Designing an antibody Fv against bacterial flavodoxin

A phenylalanine on one loop of bacterial flavodoxin meets side chains from both domains of the antibody Fv we start with. The rest of the site is mostly loops too, mixing aromatic and aliphatic side chains with several lysines. All structures here, and all verdicts on binding, are computed rather than measured.

Target sequence: MTFAVRYYTKTGNTKRLAEAIAQELGVEALPISEAVTEPVDVLFLGNSYYAFNIDPEVRDFVLSLDKEKVGKIVNFGSAAMLNSTYKKVKAEADKAGIPMDEREFHCKGEFKGLHKGRPNDTDIRAAVEFAKQFK

Starting design: VH: QVQLVQSGAEVKKPGASVKVSCKASGYTFTEYFINWMRQAPGQGLEWMGWINTDNRYTKYADKFQGRVTFTLDTSISTAYMELSRLRSDDTAVYYCARMEMFILVIDYWGQGTLVTVSS VL: DVVMTQSPLSLPVTLGQPASISCRSSQSPPNKYEELNVHWYLQKPGQSPQLLIYKNSNRFSGVPDRFSGSGSGTDFTLKISRVEAEDVGVYYCMQIWDETATFGQGTKLEIK

Folding the sequences together gives this model.
């Protein structure tokens, strides 16, 4: 089973999750600006809500993925409102012809005094346990 | 200091249209949605919809779909709400307000614009 | 459509006494990653609404600490520990769900 980890974050919160997941999987966490150039079975995609949606950069990244190189997407992220981006990412993955795993991971993230310190150590441990399910 | 300043009161006849302006200052206009609400005399707050100031996408409450249009002039940080085919029960104070888009909260409101519709 | 139901609709209070306003959403949280977030507003006589509490329990900038919010699931509460004359007005709860905002009916707080 081969893995890639990519993230998009405005605040840095999802990057912390991406790094912990990548370490568990034995790969490097890279921003979505880094294309997935080698075939992988599973792409972990970290992102968050902004303005009721995923950012255009995340949408464009998913639409650019090659279905011959990416077996499936696993969604994760952090948010101030604890709202999953799953439905929005899935809409774009469907257009690209790439399946998504039903399992996802989301936690709270610090923003303007809300959820100070999140993602915290407990959130990181939960993200690692989530990644282990795919090994 | 965040401020939303609306255009002045309007008196209209049934069947006319009204266009209310909302000029924003004290923040980056395209980083926050603009919501529109109204309040009929002695009544509660009613949400009319929002406009995404970055891409101009809109969401209208079902009740107003087909009669309301939200527009922007980003060069002067101004939002507009136009309500057409006015009826006497459209008499209300109309508010613009900005929405913080990470936590999805309406935080600052304009002063309100009274629109009176009478024959 | 989501309905936000406030109780009571009229709230006469003696100065210095506590006040409590409840708000119930007709929308249930659909899963563990989705939660309802209720915001509270005060509209003082002749003024625009102003934000008091956001995301259930967080006081907005400049709001006195006698105001507090709580709740989870579908039931939310605004409390005022000691009502002051300046607290008179209409209180609204509000929720944004599925890109749509919904206000409660309002609770008129008066000094008796």
């Amino acid at each position: 089973m081969t893995f890639a980890v990519r993230y998009y974050t405005k605040t840095g919160n999802t990057k912390r999750l991406a790094e912990a997941i990548a370490q568990e999987l034995g790969v490097e966490a890279l921003p979505i600006s880094e294309a997935v150039t080698e075939p992988v079975d599973v792409l972990f995609l970290g992102n968050s809500y902004y303005a009721f949606n995923i950012d255009p950069e995340v949408r464009d990244f998913v639409l650019s993925l090659d279905k011959e190189k990416v077996g499936k997407i696993v969604n994760f992220g952090s948010a101030a409102m604890l709202n999953s981006t799953y439905k929005k990412v899935k809409a774009e993955a469907d257009k690209a012809g790439i399946p998504m795993d039903e399992r996802e991971f989301h936690c709270k993230g610090e923003f303007k005094g809300l959820h100070k310190g999140r993602p915290n150590d407990t959130d990181i441990r939960a993200a690692v346990e989530f990644a282990k399910q795919f090994k | 200091q965040v401020q939303l300043v609306q255009s002045g009161a309007e008196v209209k006849k049934p069947g006319a249209s009204v266009k209310v302006s909302c000029k924003a200052s004290g923040y980056t206009f395209t980083e926050y949605f603009i919501n529109w609400m109204r309040q009929a005399p002695g009544q509660g707050l009613e949400w009319m919809g929002w406009i995404n100031t970055d891409n101009r996408y809109t969401k209208y409450a079902d009740k107003f779909q087909g009669r309301v249009t939200f527009t922007l002039d980003t060069s002067i940080s101004t939002a507009y709400m136009e309500l057409s085919r006015l009826r006497s029960d459209d008499t209300a104070v109309y508010y613009c307000a900005r929405m913080e888009m990470f936590i999805l909260v309406i935080d600052y409101w304009g002063q309100g614009t009274l629109v009176t519709v009478s024959s | 459509d989501v309905v936000m139901t406030q109780s009571p609709l009229s709230l006469p209070v003696t100065l210095g006494q506590p006040a409590s306003i409840s708000c119930r959403s007709s929308q249930s949280p659909p899963n563990k990653y989705e939660e309802l977030n209720v915001h509270w507003y005060l509209q003082k006589p002749g003024q625009s609404p102003q934000l008091l509490i956001y995301k259930n329990s967080n006081r907005f900038s400049g709001v006195p600490d006698r105001f507090s919010g709580s709740g989870s699931g579908t039931d939310f509460t605004l409390k005022i520990s000691r009502v002051e004359a300046e607290d008179v007005g209409v209180y609204y709860c509000m929720q944004i769900w599925d890109e749509t905002a919904t206000f409660g009916q309002g609770t008129k707080l008066e000094i008796k």

Numbering runs sequentially along each chain, not by an antibody scheme. Binder residues are marked VH or VL, and unmarked residues belong to the target.

In the starting model, that phenylalanine, Phe52, sits among VH Phe33, VH Trp50, VH Met99, VH Leu104, VL Ile96 and VL Glu99. CDR-H3 also reaches Tyr50, Met81 and Phe111, while CDR-L1 lies along the stretch from Glu104 to Lys108. Each variant is built on the best design so far, called the parent sequence.

Variant 1 combines VH Phe102Glu, VH Leu104Pro and VL Thr100Arg. In CDR-H3, VH Phe102 rests against Lys10, Tyr50 and Phe111, and VH Leu104 against Phe52 and Met81, while VL Thr100 makes no lasting contact. Here the mutations are predicted to lower binding. The complex cannot be modelled reliably, so the cause is unclear, though a carboxylate may be a poor neighbour for two aromatic rings.

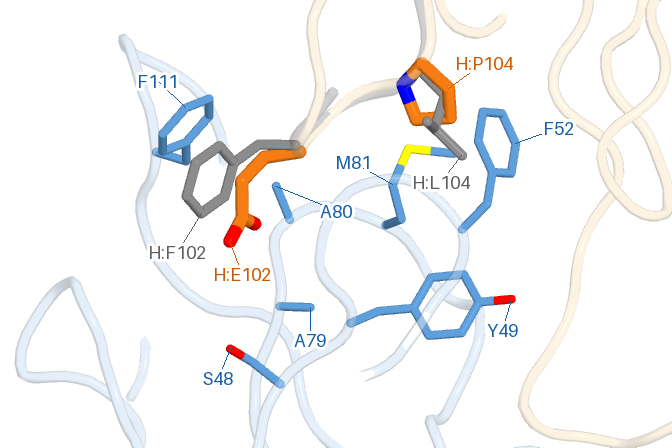
VH Phe102Glu and VH Leu104Pro near Phe52, Met81 and Phe111, with old side chains gray, new ones orange and target residues blue. Throughout, dashed lines are the polar contacts of just the one model drawn; the description keeps to bonds found in a majority of the models.

Variant 2 introduces VH Met99Trp, VH Leu104Trp and VL Glu35Trp. Both original VH residues touch Phe52, and VL Glu35 lies against Leu82 and forms a salt bridge with Lys108. In silico, this set should lower affinity for the target. No dependable structure emerges, but the large rings may crowd the interface, and tryptophan cannot keep the salt bridge.

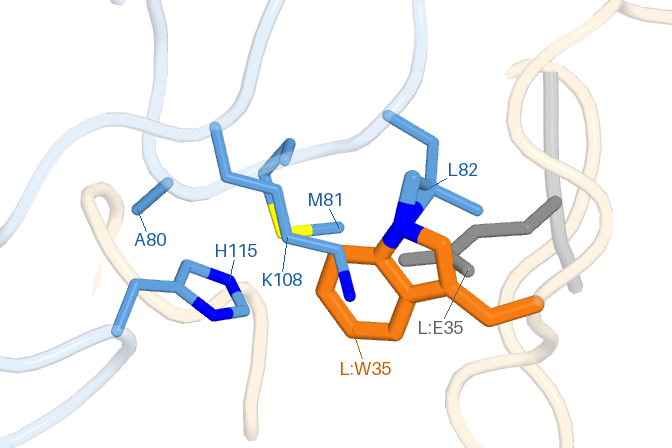
VL Glu35Trp beside the target's Met81, Leu82 and Lys108.

Variant 3 pairs VH Phe33Pro with VH Phe102Leu, replacing the CDR-H1 ring that covers Ala51 and Phe52 and the CDR-H3 ring by Tyr50 and Phe111. Versus the parent sequence, it is predicted to bind worse. Its placement on the target is uncertain, but lost aromatic packing is a plausible cause.

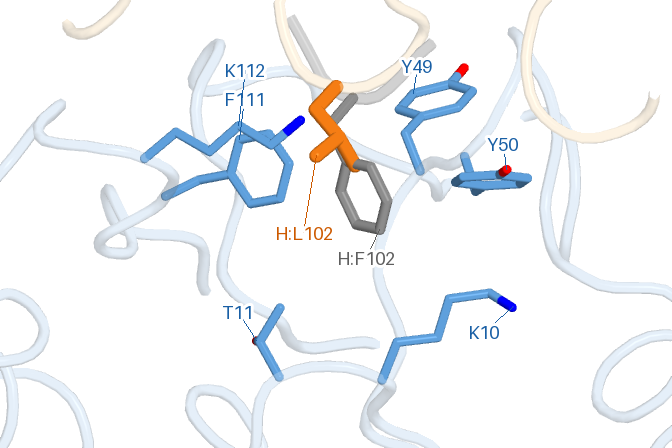
VH Phe102Leu near Lys10, Tyr50 and Phe111, with the variant overlaid on the parent's pose.

Variant 4 makes VH Phe33Tyr, at the ring next to Ala51 and Phe52, and VL Lys32Arg, at a lysine that only grazes Leu82. The pair likely makes the Fv a looser binder than the parent, according to the prediction. There are no trustworthy new contacts to inspect, though the added hydroxyl might fit poorly in that nonpolar spot.

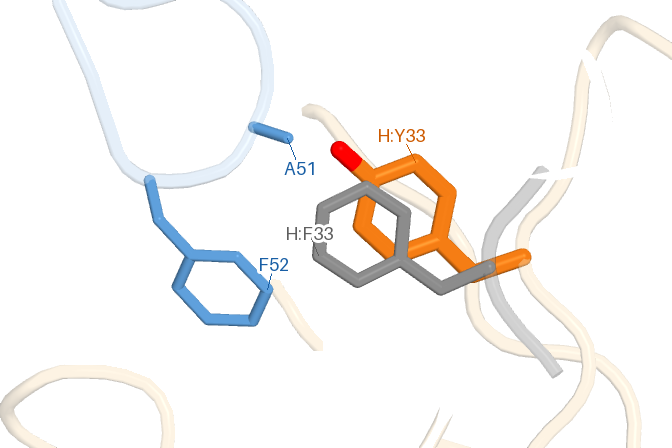
VH Phe33Tyr next to the target's Ala51 and Phe52.

Variant 5 carries VH Phe102Met and VL Glu34Asp. The phenylalanine contacts Lys10, Tyr50 and Phe111, and the glutamate brushes Leu82, Asn83 and Ser84. With these mutations, the modelled Fv appears to bind less tightly. It settles into no clear position, so we cannot tell which mutation is responsible.

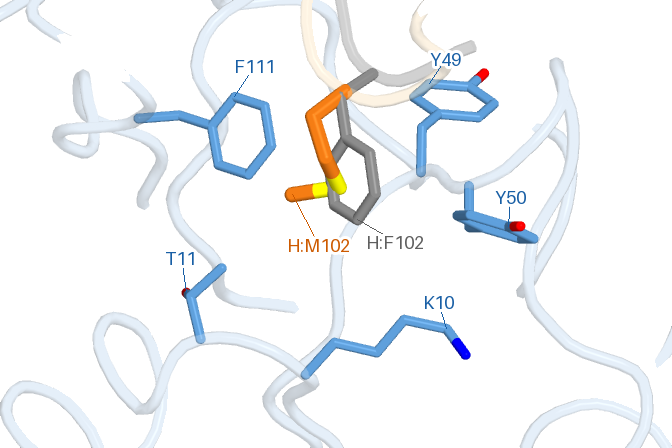
VH Phe102Met among the target's Lys10, Tyr50 and Phe111.

Variant 6 brings VH Met99Leu, VH Glu100Thr and VL Glu34Lys. The old VH residues touch Phe52 and Phe111 respectively, and VL Glu34 skims the loop around Asn83. Here the mutations are computed to lower binding sharply. Removing two acids and adding a lysine could be unfavorable at a lysine-rich site, but there is no reliable structure to support that. The starting design remains the parent sequence.

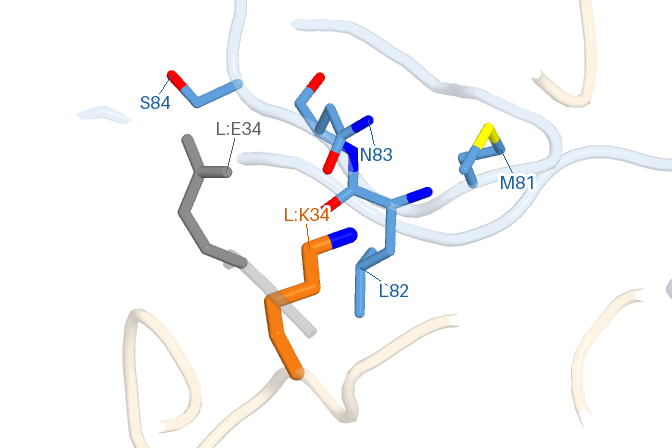
VL Glu34Lys near Leu82, Asn83 and Ser84, with the variant overlaid on the parent's pose.

Variant 7 joins VH Phe102Met, at the ring by Lys10, Tyr50 and Phe111, with VL Lys55Val. In CDR-L2, VL Lys55 hydrogen-bonds to the Ala80 backbone, touches Met81, Leu114 and His115, and sits close to Lys108. In silico, the pair should raise affinity greatly, and it becomes the parent sequence. The methionine keeps Tyr50 and Phe111, the valine just reaches Leu114, and VH Ile103 gains contact with Phe111. Since VH Phe102Met also appears in variant 5, the likelier source of the gain is relief of repulsion between VL Lys55 and Lys108, although neither mutation is tested alone.

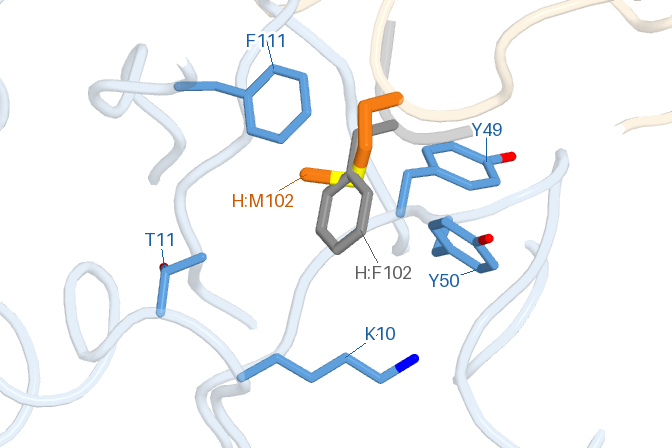
VH Phe102Met with the target's Lys10, Tyr49, Tyr50 and Phe111.

Variant 8 changes CDR-L1 with VL Tyr33Trp and VL Glu35Trp. The tyrosine lies on Glu104, Phe105 and His106 and hydrogen-bonds to the backbones of Asn83 and Glu104, while the glutamate touches Leu82 and pairs with Lys108. Versus the parent sequence, this variant is expected to bind worse. The tryptophans preserve the packing, but the Asn83 bond and the salt bridge disappear, suggesting that extra bulk does not replace these polar links.

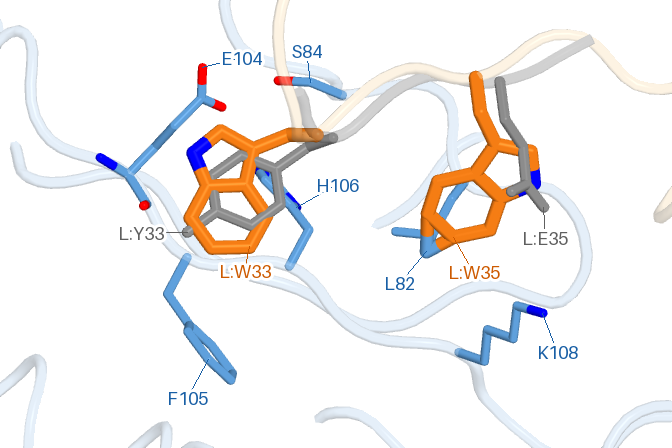
VL Tyr33Trp and VL Glu35Trp by the target's Leu82, Glu104, His106 and Lys108.

Variant 9 contains VH Met101Leu, VH Leu104Trp and VL Glu99Trp. All three old residues touch Phe52; VH Met101 also meets Tyr50 and Ala51, and VL Glu99 forms a salt bridge with Lys88. By the prediction, these mutations likely make the Fv a far looser binder. No convincing complex forms, perhaps because the tryptophans crowd Phe52 and Lys88 loses its partner.

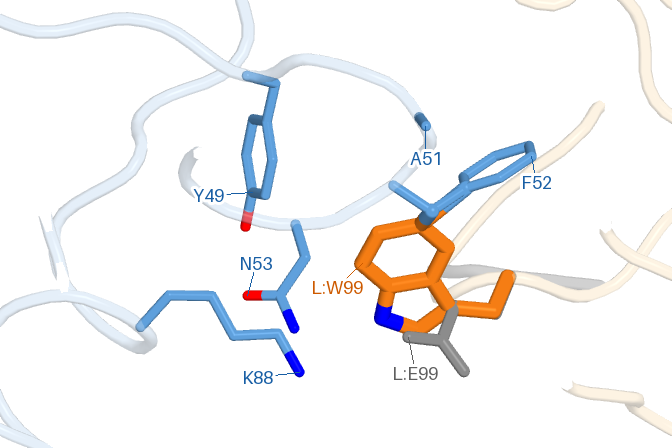
VL Glu99Trp near the target's Phe52, Asn53 and Lys88.

Variant 10 combines VH Phe33Leu, VL Tyr33Asn and VL Ile96Arg. VH Phe33 and VL Ile96 flank Phe52, and VL Tyr33 covers Glu104 through His106. With these mutations, the Fv appears in the model to bind much less tightly. The leucine and arginine still reach Phe52, but the asparagine holds no stable contact, and CDR-H3 loses some packing against Tyr50, Phe52 and Phe111. Losing the tyrosine's broad footprint probably contributes.

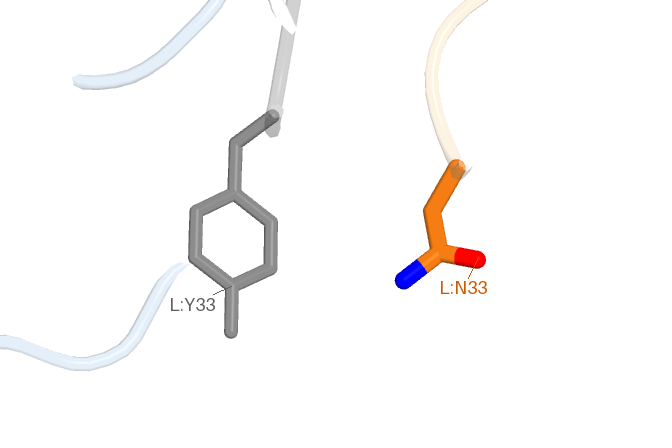
VL Tyr33Asn, with the parent overlaid on the variant's pose and no target residue near enough to draw.

Variant 11 makes VH Tyr57Asn, VH Leu104Pro and VL Asn58Gly. VH Tyr57 has no persistent contact, VH Leu104 leans on Phe52, and VL Asn58 lightly touches Leu114. Here the mutations are predicted to raise binding, and all three enter the parent sequence. The proline meets both Phe52 and Met81, while the other two positions stay peripheral. VH Glu100 gains a salt bridge with Lys112 and VL Tyr54 a hydrogen bond to that lysine's backbone, although VH Met101 lets go of Phe52. Proline may hold CDR-H3 in a useful shape, but variant 1 includes it too, so any benefit seems to depend on the accompanying residues.

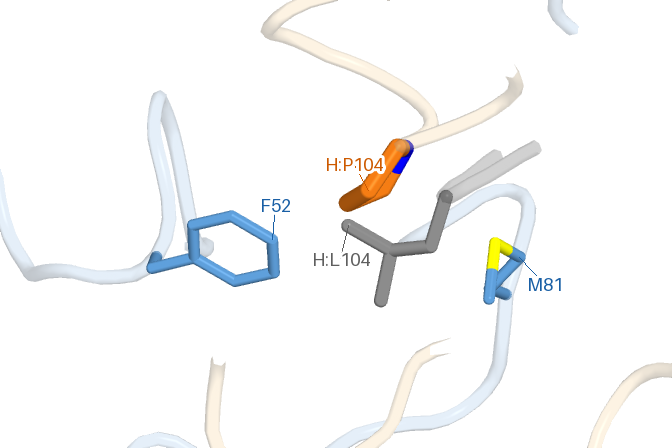
VH Leu104Pro beside the target's Phe52 and Met81.

Variant 12 carries VH Phe33Tyr, VL Asn31His and VL Tyr33Arg. VH Phe33 covers Ala51 and Phe52, VL Asn31 hydrogen-bonds to Glu104, and VL Tyr33 links the Asn83 and Ser84 backbone to the patch from Glu104 to His106. In silico, the set should lower affinity substantially. VH Tyr33 keeps its neighbours, but the histidine shifts to Lys87, and the arginine forms a salt bridge with Glu104 while leaving Phe105 and His106. VL Glu35 also loses its bridge to Lys108, so the new ion pair seems not to repay the rearrangement of CDR-L1 contacts.

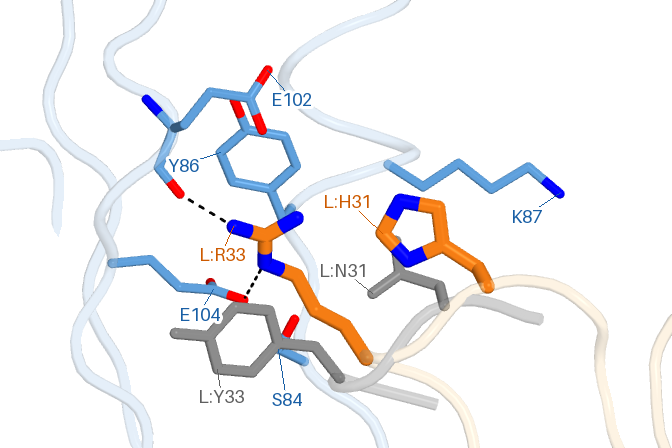
VL Tyr33Arg and VL Asn31His near Ser84, Lys87 and Glu104, with the parent overlaid on the variant's pose.

Variant 13 pairs VH Phe33Lys with VH Met101Ile. The phenylalanine touches Ala51 and Phe52, and the methionine rests on Tyr50 and Ala51, sharing a backbone hydrogen bond with the latter. Versus the parent sequence, it is predicted to bind far worse. The backbone bond survives, but the lysine misses Phe52, the isoleucine no longer packs against Ala51, and CDR-L1 loses contacts to Asn83 and Glu104. Thinner hydrophobic packing around the Phe52 loop is a likely reason.

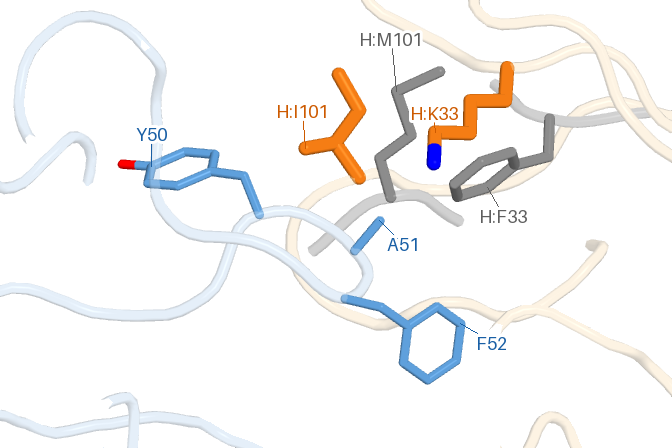
VH Met101Ile and VH Phe33Lys around the target's Tyr50, Ala51 and Phe52.

Variant 14 introduces VH Met102Glu, VL Asn37Asp and VL Val55Lys. In the current parent, VH Met102 contacts Lys10, Tyr50 and Phe111, both VL residues touch Met81, and the valine also meets Leu114. With these mutations, the modelled Fv appears to bind much less tightly. The glutamate stays by the aromatic rings but loses Lys10, the aspartate hardly reaches Met81, and the lysine keeps only Leu114. VL Tyr33 also loses its backbone bonds to Asn83 and Ser84. Placing three charges on largely nonpolar surface is probably costly, though their effects cannot be separated.

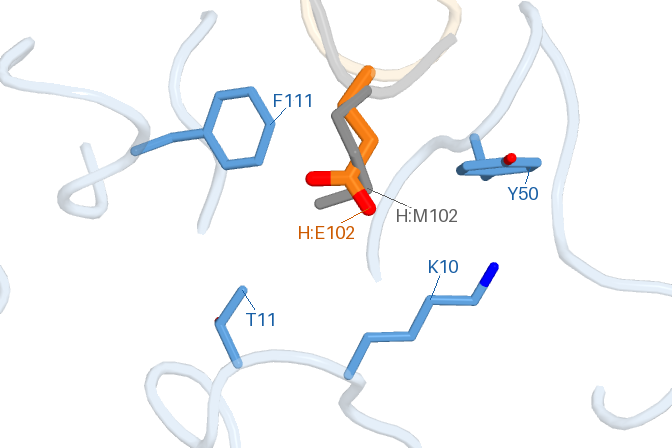
VH Met102Glu among the target's Lys10, Tyr50 and Phe111.

The best design is variant 11, which has a confidently modelled interface and is predicted to bind far better than the start. It carries VH Tyr57Asn, VH Phe102Met, VH Leu104Pro, VL Lys55Val and VL Asn58Gly.

Final design: VH: QVQLVQSGAEVKKPGASVKVSCKASGYTFTEYFINWMRQAPGQGLEWMGWINTDNRNTKYADKFQGRVTFTLDTSISTAYMELSRLRSDDTAVYYCARMEMMIPVIDYWGQGTLVTVSS VL: DVVMTQSPLSLPVTLGQPASISCRSSQSPPNKYEELNVHWYLQKPGQSPQLLIYVNSGRFSGVPDRFSGSGSGTDFTLKISRVEAEDVGVYYCMQIWDETATFGQGTKLEIK

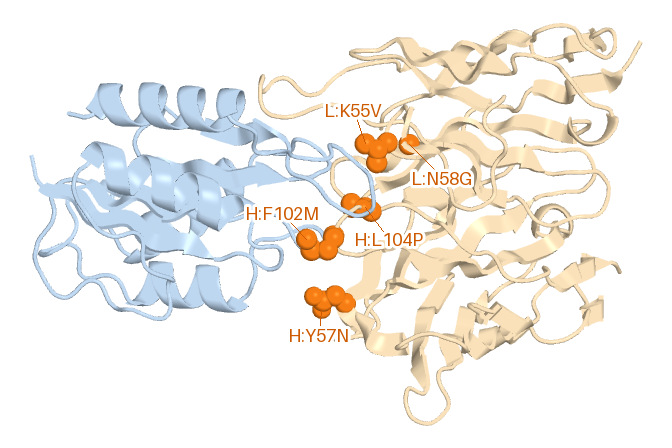
The final complex, with the target pale blue, the binder pale orange and side chains that differ from the start shown as orange spheres.

The predictions favor a mostly hydrophobic cradle for Phe52, built from VH Phe33, VH Trp50, VH Met99, VH Pro104 and VL Ile96, with VL Glu99 alongside. They also favor nonpolar CDR-H3 side chains: VH Met101 on Tyr50 and Ala51, VH Met102 on Tyr50 and Phe111, and VH Ile103 on Met81 and Phe111. VL contributes a tyrosine at position 33, spanning Glu104 to His106, and a small neutral residue at position 55, by Met81 and Leu114. The target's lysines are met with acids, VL Glu35 for Lys108 and VH Glu100 for Lys112.

Because mutations always come in groups here, the warnings are inferences. The predictions disfavor replacing VH Phe33 or VL Tyr33, adding tryptophans around Phe52 or at VL position 35, putting an acid at VH position 102, and placing positive charge next to Lys108.